Q: The target is guanylate kinase: MRESATGAVMAGPRPVVLSGPSGAGKSTLLKMLMKEFNGLFGFSVSHTTRKPRPGEVNGKDYHYVSREVMQAGISNGEFIEHAEFSGNLYGTSKAAVQEVQARNLICILDIEMQGVKSIKKTDLNPIYISIQPPSMDILEKRLRDRKTESEESLQKRLRAASVDLEISKEPGLFDVVIVNDNLDDAYRELKGALIEEIQTVQGSTKA

The starting nanobody, numbered sequentially along its chain, is: QVQLQESGGGLVQAGGSLRLSCAASGNIPSNGFRGWYRQAPGKEREFVAAIIGNGETYYADSVKGRFTISRDNAKNTVYLQMNSLKPEDTAVYYCASSLLIYWGQGTQVTVSS

Predicted structure:
């Protein structure tokens, strides 16, 4: 049983907030991590006001709730983050993250910068990790080499990434900022930031 | 690890009253979202009432003025006071927490005419 810095007994492993701009390599690093430590990580099940489609299962694909329930949860501060898409509300609840923790899994939260600040206001006590490109010039080159976007779309992404980079430098916002220049080096840094938590999870299931 | 336990159901005459209780154990905040739902035979589970941390309450139109939800934070328990019961209120009543992630086993309420 792991204690927090406040002396409280935690219900399970600390979640991990992983943030950073598109093109910084988050997905690749996360795939490497989950491949090496198979079965130690999980993602929370989101809430939605959308009706389930045929074949979808409540509690597995989404927690399907009415707009009124969703709005009540928002009002009561029960969501880490929420957004509206195509007339429906979507969100990540604190309870859904805690459900992953109760299964002795490290919950990964792939969260944009505004969500990082929202989570800071909660009592989840995650490990905050930012993945950044070495420079805006290198990020631009990486995105252009994909040849998948209009110039307008590319410039929008670069403006957002520039803001993200500056915010990532704020003292105390992230526990670790990883500059992804060499993939293997960045992965070693990511693993190092999480190794204590990984070992705690492995110890509680193997002891 | 999270458990919700309903009690207080039973058989009652139309016009009568019942008080349902839902005690929570495990890691459920006492100031979290709590709700009551019901399911009659052959029907989908439907919303009845909810309460949130600031004491704000919500009711389905079919029960407004007859049902009252309340909370005892010290016991981590929510109540549903059901007055002026009608045969149409016959159902299994479920409590729910954490925005419908957790559910109790349900308690039967039967209202005879």
């Amino acid at each position: 049983m792991r204690e927090s810095a406040t002396g409280a007994v935690m219900a399970g492993p600390r979640p991990v907030v992983l943030s950073g701009p598109s093109g910084a390599g988050k997905s690749t690093l996360l795939k490497m991590l989950m491949k090496e430590f198979n079965g130690l990580f999980g993602f929370s099940v989101s809430h939605t006001t959308r009706k389930p489609r045929p074949g979808e299962v409540n509690g597995k694909d989404y927690h399907y709730v009415s707009r009124e329930v969703m709005q009540a949860g928002i009002s009561n501060g029960e969501f880490i983050e929420h957004a509206e898409f195509s007339g429906n509300l979507y969100g990540t609840s604190k309870a859904a993250v805690q459900e992953v923790q109760a299964r002795n899994l490290i919950c990964i939260l792939d969260i944009e910068m505004q969500g990082v600040k929202s989570i800071k206001k909660t009592d989840l006590n995650p490990i905050y990790i930012s993945i950044q490109p070495p420079s805006m010039d290198i990020l631009e080159k990486r995105l252009r080499d994909r040849k998948t976007e209009s110039e307008e779309s590319l410039q929008k992404r670069l403006r957002a990434a520039s803001v993200d980079l500056e915010i990532s430098k704020e003292p105390g916002l992230f526990d670790v900022v990883i500059v992804n220049d060499n993939l293997d080096d960045a992965y070693r840094e990511l693993k190092g930031a999480l190794i204590e938590e990984i070992q705690t999870v492995q110890g509680s299931t193997k002891a | 690890q999270v458990q919700l336990q309903e009690s207080g159901g039973g058989l009652v005459q139309a016009g009568g009253s019942l008080r349902l209780s839902c005690a929570a154990s495990g890691n459920i905040p006492s100031n979290g979202f709590r709700g009551w739902y019901r399911q009659a035979p052959g029907k989908e589970r439907e919303f009845v009432a909810a309460i949130i941390g600031n004491g704000e309450t919500y009711y389905a139109d079919s029960v407004k003025g007859r049902f009252t939800i309340s909370r005892d934070n010290a016991k981590n328990t929510v109540y549903l006071q059901m007055n002026s019961l009608k045969p149409e209120d016959t159902a299994v009543y479920y409590c729910a927490s954490s925005l419908l992630i957790y559910w109790g086993q349900g308690t039967q309420v039967t209202v005879s005419s």

A: All structures and outcomes here are predictions; none comes from measurement.

Q: What does changing the binder's isoleucine 101 to valine do? Ile101, in CDR3, rests against target His47, His63, Ala95 and Ala96.

A: It scores far below the starting design, which remains the baseline. No reliable pose emerges, so contacts cannot explain why one methyl group matters so much.

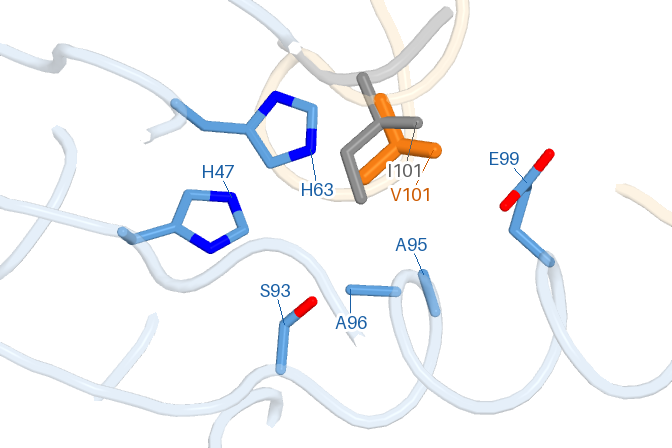
Isoleucine 101 to valine, with the old side chain gray, the new orange, and target residues including His47, His63 and Ala95 blue. The close-ups each come from a single predicted structure, whose polar contacts are dashed; the text counts only contacts that most of the models share.

Q: What about glycine 32 to proline, phenylalanine 33 to isoleucine and tyrosine 102 to tryptophan? In CDR1, Gly32 grazes target Asn76 and Glu78, while Phe33 contacts Val69 and Ala72 and hydrogen-bonds through its backbone to Glu78. CDR3's Tyr102 brushes target Glu99.

A: Together they are expected to hurt greatly. The binder cannot be placed confidently, and no single substitution can be blamed.

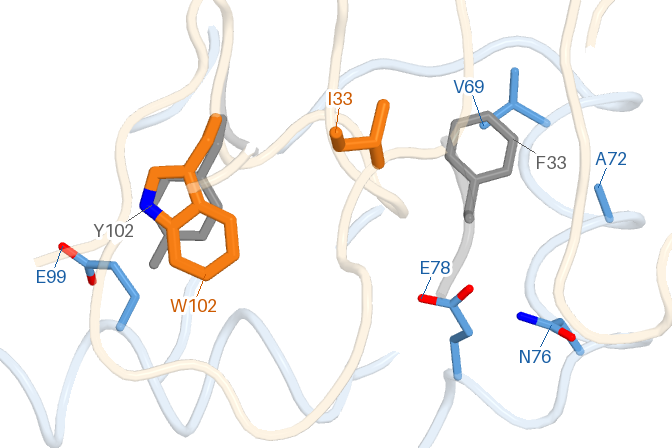
Phenylalanine 33 to isoleucine and tyrosine 102 to tryptophan, overlaid on the earlier pose near target Val69, Glu78 and Glu99.

Q: And tyrosine 58 to serine, serine 98 to alanine and leucine 99 to methionine? CDR2's Tyr58 touches target Ala72. In CDR3, Ser98 skims target His47, Glu78 and Ala95; Leu99 contacts His47, Gly73, Glu78 and Phe79, its backbone hydrogen-bonding to His47.

A: This variant scores below the baseline. Met99 keeps leucine's contacts and adds target Val69, but Ser58 loses steady contact and Ala98 leaves Glu78. Losing the aromatic ring may outweigh the added packing.

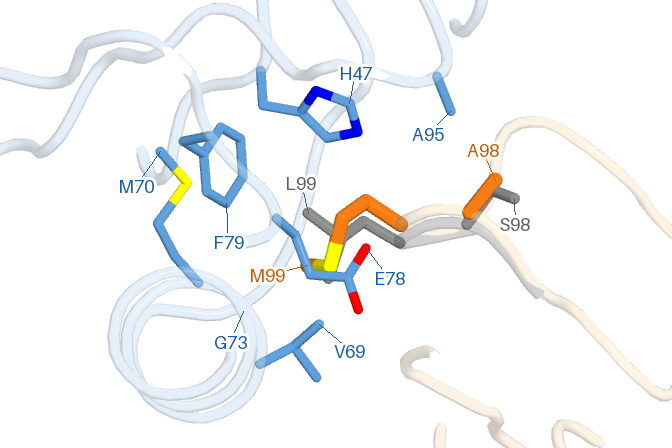
Leucine 99 to methionine and serine 98 to alanine, near target His47, Val69, Glu78 and Phe79.

Q: How does phenylalanine 33 to tryptophan fare, where the ring meets target Val69 and Ala72?

A: It is computed to be favorable and becomes the baseline. Trp33 keeps the backbone bond to target Glu78 and packs against Val69 and Glu78. The broader indole probably covers more of the glutamate's nonpolar stem.

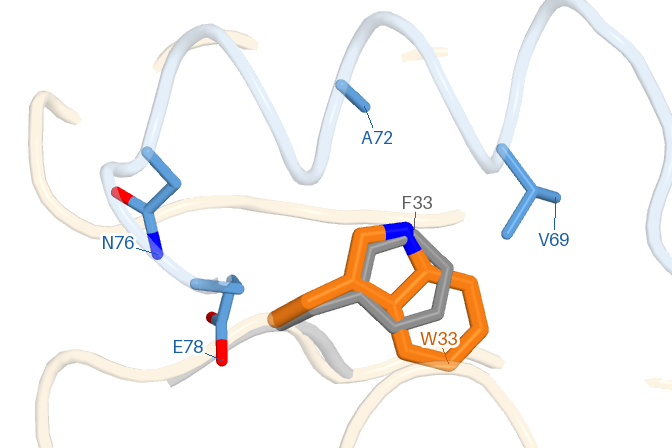
Phenylalanine 33 to tryptophan, near target Val69, Ala72 and Glu78.

Q: With Trp33 present, what about isoleucine 101 to valine? Ile101 still touches target His47, His63, Ala95 and Ala96.

A: It scores far below the baseline. Val101 contacts target Ala95, Ala96 and Glu99 but neither histidine, while the binder's framework Phe47 gains target Val69. In this loop context, valine seems too short to reach the histidines.

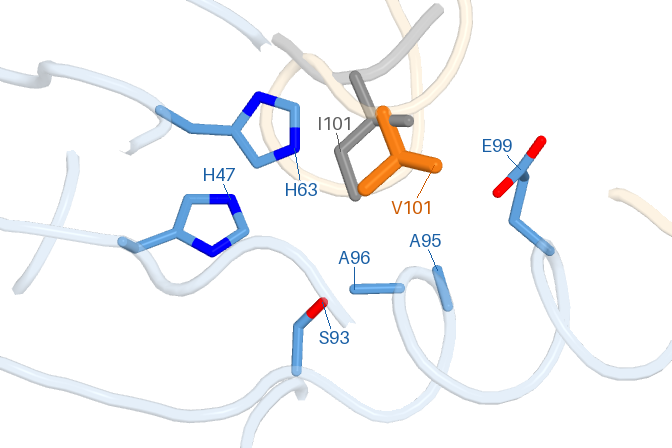
Isoleucine 101 to valine, near target His47, His63, Ala96 and Glu99.

Q: Consider isoleucine 52 to valine, leucine 99 to phenylalanine and tyrosine 102 to asparagine. CDR2's Ile52 touches target Ala72 and Asn76; Leu99 sits among target His47, Val69, Gly73, Glu78 and Phe79; Tyr102 grazes target Ala95 and Glu99.

A: The combination is computed to be very unfavorable, with no dependable pose. Phenylalanine might crowd leucine's niche, though its effect is not isolated.

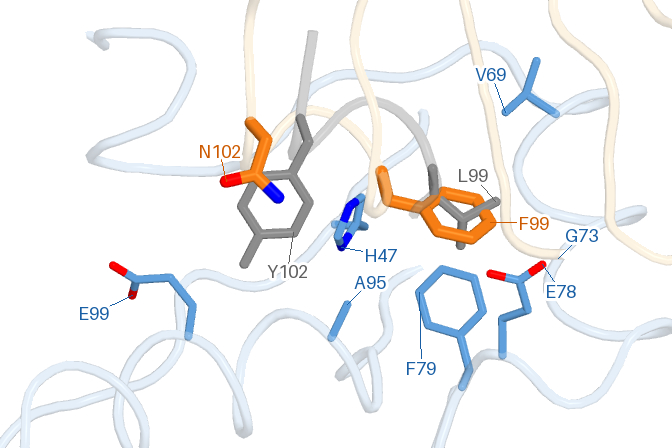
Leucine 99 to phenylalanine and tyrosine 102 to asparagine, near target His47, Phe79 and Glu99.

Q: What follows from proline 29 to aspartate, leucine 100 to glycine and isoleucine 101 to valine? CDR1's Pro29 makes no lasting contact, Leu100 touches target Val65, and Ile101 meets target His47, His63, Ala95 and Ala96.

A: This variant scores above the baseline, and all three substitutions carry forward. Asp29 stays off the interface. Gly100's backbone hydrogen-bonds to target His63, Val101 contacts target His63, Ala95, Ala96 and Glu99, and binder Phe47 gains target Val69. Glycine's flexibility may bring valine within reach of His63, although the credit cannot be separated.

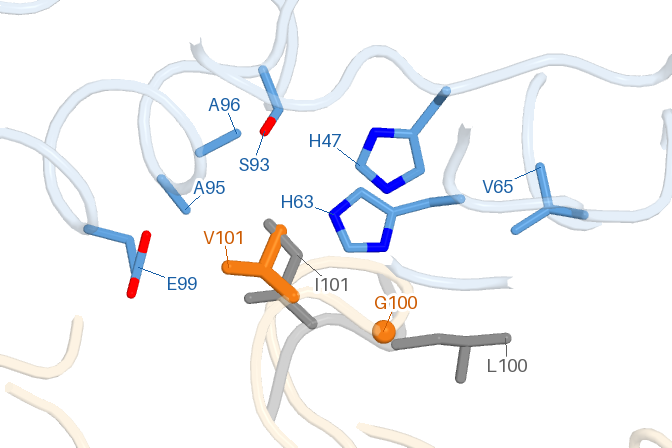
Isoleucine 101 to valine and leucine 100 to glycine, near target His63, Val65 and Ala95.

Q: What about isoleucine 52 to asparagine, asparagine 54 to tyrosine and serine 98 to asparagine? Ile52 leans on target Asn76, which Asn54 grazes; Ser98 skims target His47, Glu78 and Ala95.

A: They are expected to hurt badly, and the pose shifts. Tyr54 touches target Val57 and hydrogen-bonds to the backbone of target Asn58; Asn98 contacts target Val69 and makes a backbone bond to His47. But Asn52 disengages, Leu99 loses target Val69, and the binder's Asn31 and Trp33 lose their backbone bonds to Asn76 and Glu78. The new contacts apparently cannot replace those anchors.

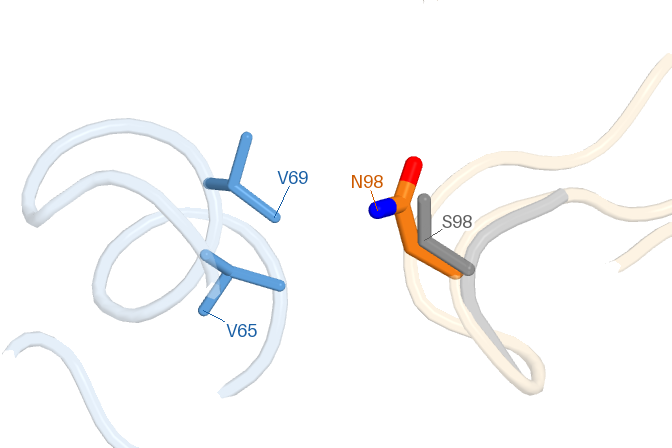
Serine 98 to asparagine, near target Val65 and Val69, with the old binder overlaid on the new pose.

Q: And asparagine 31 to serine, glycine 100 to lysine and tyrosine 102 to histidine? The Asn31 and Gly100 backbones bond to target Asn76 and His63 respectively; Tyr102 rests on target Glu99.

A: This scores far below the baseline and lacks a credible pose. Lysine might prevent a backbone shape that glycine allows, but any of the three could contribute.

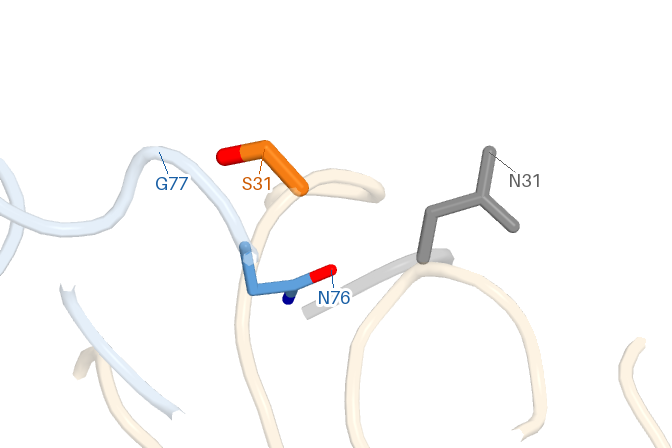
Asparagine 31 to serine, near target Asn76 and Gly77.

Q: What does serine 98 to proline do, given serine's faint contact with target His47, Glu78 and Ala95?

A: It is computed to be strongly unfavorable. Pro98 packs against target Glu78 and Ala95, and Trp33 gains target Ala72, so contacts do not explain the drop. Proline's rigid ring may strain the loop.

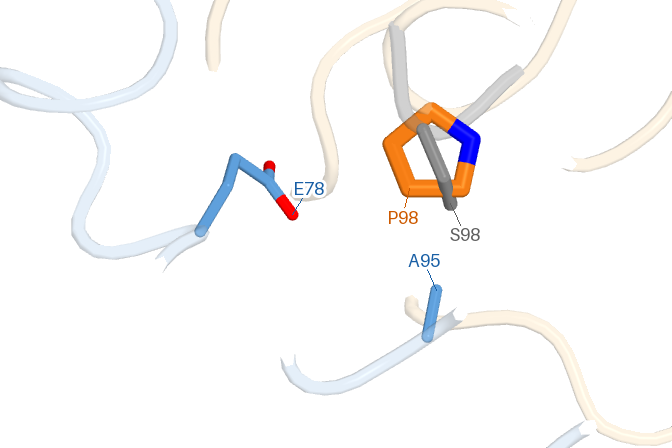
Serine 98 to proline, near target Glu78 and Ala95.

Q: And asparagine 31 to glutamate, where the backbone bonds to target Asn76?

A: It scores about level with the baseline, so Asn31 stays. Glu31 keeps the bond, presumably because a backbone interaction depends little on the side chain.

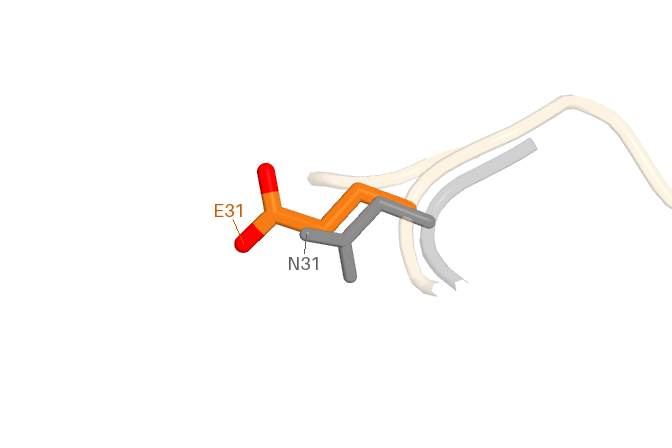
Asparagine 31 to glutamate, with no target residue close enough to draw.

Q: How about glycine 32 to tyrosine, isoleucine 52 to threonine and valine 101 to asparagine? Gly32 brushes target Asn76 and Glu78, Ile52 contacts target Asn76, and Val101 meets target His63, Ala95, Ala96 and Glu99.

A: The set is expected to hurt severely, and no trustworthy pose appears. Bulk at 32 or polarity at the two packing positions could be responsible.

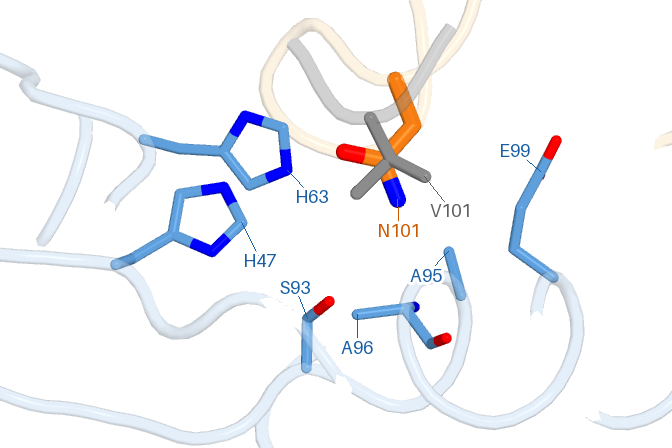
Valine 101 to asparagine, near target His63, Ala95 and Ala96.

Q: Take tryptophan 33 to phenylalanine, serine 98 to glycine and valine 101 to isoleucine. Trp33 covers target Val69 and Glu78, Ser98 skims target His47, Glu78 and Ala95, and Val101 has the same four partners.

A: The variant scores below the baseline. Phe33 keeps tryptophan's contacts, Gly98 leaves target Glu78, and Ile101 adds target His47. However, Leu99 loses target Val69 and Gly100 loses its bond to target His63, suggesting that CDR3 sits less snugly.

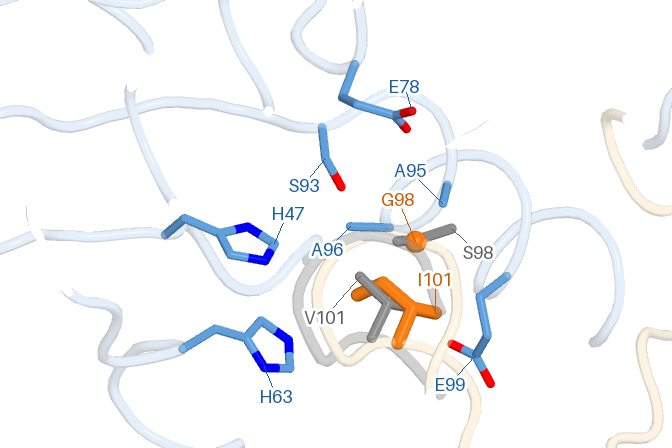
Valine 101 to isoleucine and serine 98 to glycine, near target His47, His63 and Glu78.

Q: What about valine 101 to serine alone, where valine touches target His63, Ala95, Ala96 and Glu99?

A: That is computed to be highly unfavorable, leaving the pose uncertain. A small hydroxyl side chain probably cannot replace valine's nonpolar packing against the alanines.

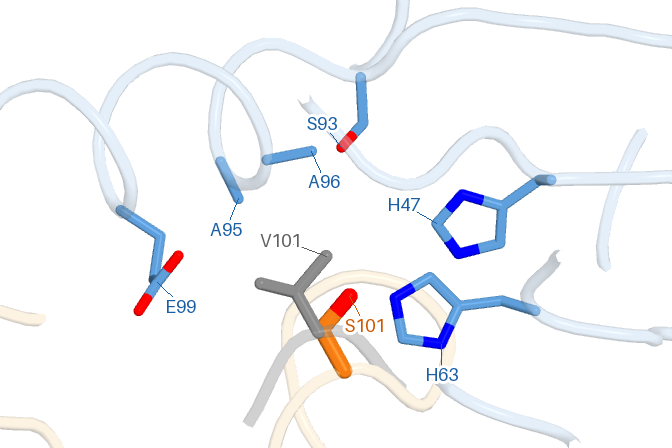
Valine 101 to serine, near target His63, Ala95 and Ala96.

Q: And isoleucine 52 to leucine, glycine 100 to methionine and valine 101 to leucine? Ile52 contacts target Asn76, Gly100 bonds to target His63, and Val101 occupies that same patch.

A: They score far below the baseline, without a convincing pose. Larger side chains at 100 and 101 may not fit, though neither is tested alone.

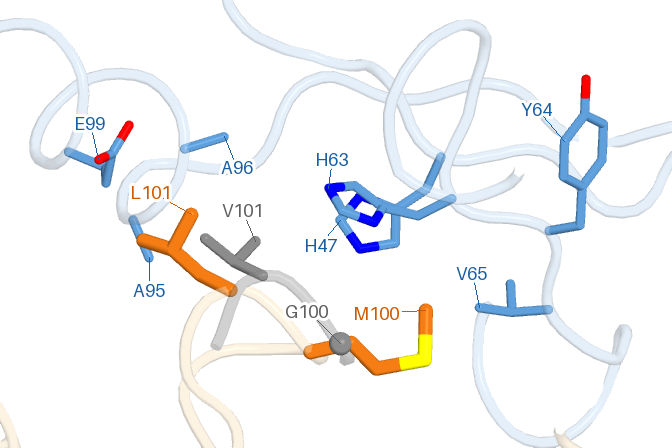
Valine 101 to leucine and glycine 100 to methionine, near target His63, Tyr64 and Val65.

Q: What about tryptophan 33 to phenylalanine, isoleucine 52 to leucine and tyrosine 58 to tryptophan? Trp33 touches target Val69 and Glu78, Ile52 target Asn76, and Tyr58 target Glu68 and Ala72.

A: These are expected to hurt greatly. All those contacts persist and Leu52 adds target Ala72, so the contacts offer no explanation.

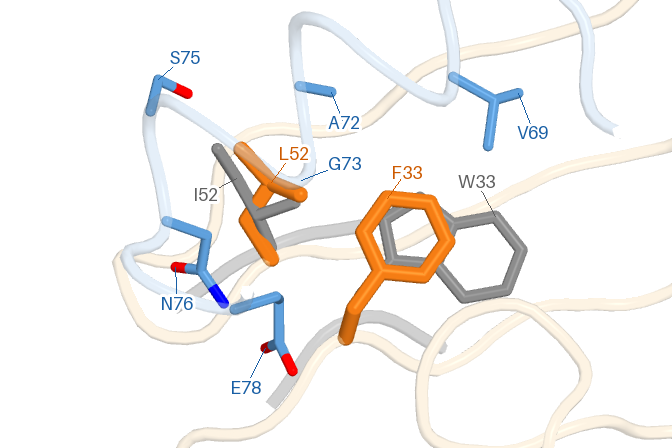
Tryptophan 33 to phenylalanine and isoleucine 52 to leucine, near target Val69, Ala72, Asn76 and Glu78.

Q: Which design is best overall?

A: The one combining proline 29 to aspartate, phenylalanine 33 to tryptophan, leucine 100 to glycine and isoleucine 101 to valine. It scores far above the start, with a confidently predicted interface.

Its sequence is: QVQLQESGGGLVQAGGSLRLSCAASGNIDSNGWRGWYRQAPGKEREFVAAIIGNGETYYADSVKGRFTISRDNAKNTVYLQMNSLKPEDTAVYYCASSLGVYWGQGTQVTVSS

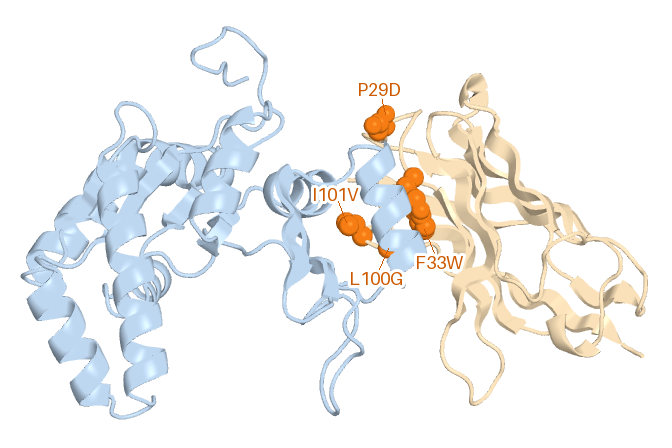
The final complex, with the target pale blue, the binder pale orange and side chains differing from the start as orange spheres.

Q: What does this target want from a binder?

A: In CDR3, the predictions favor leucine at 99 among target His47, Val69, Gly73, Glu78 and Phe79, followed by glycine at 100 bonding to target His63 and a compact hydrophobic residue at 101 against target Ala95 and Ala96. Valine there is favored only in the company of Gly100 and Asp29.

Elsewhere they favor tryptophan at 33 over target Val69 and Glu78, keeping the binder's Ile52 and Tyr58, and preserving backbone bonds from binder 31 and 53 to Asn76, 33 to Glu78 and 99 to His47. They disfavor proline at 98, polar residues at 101 and, less certainly, bulky replacements for Gly100. Extra contacts alone do not ensure better predicted binding.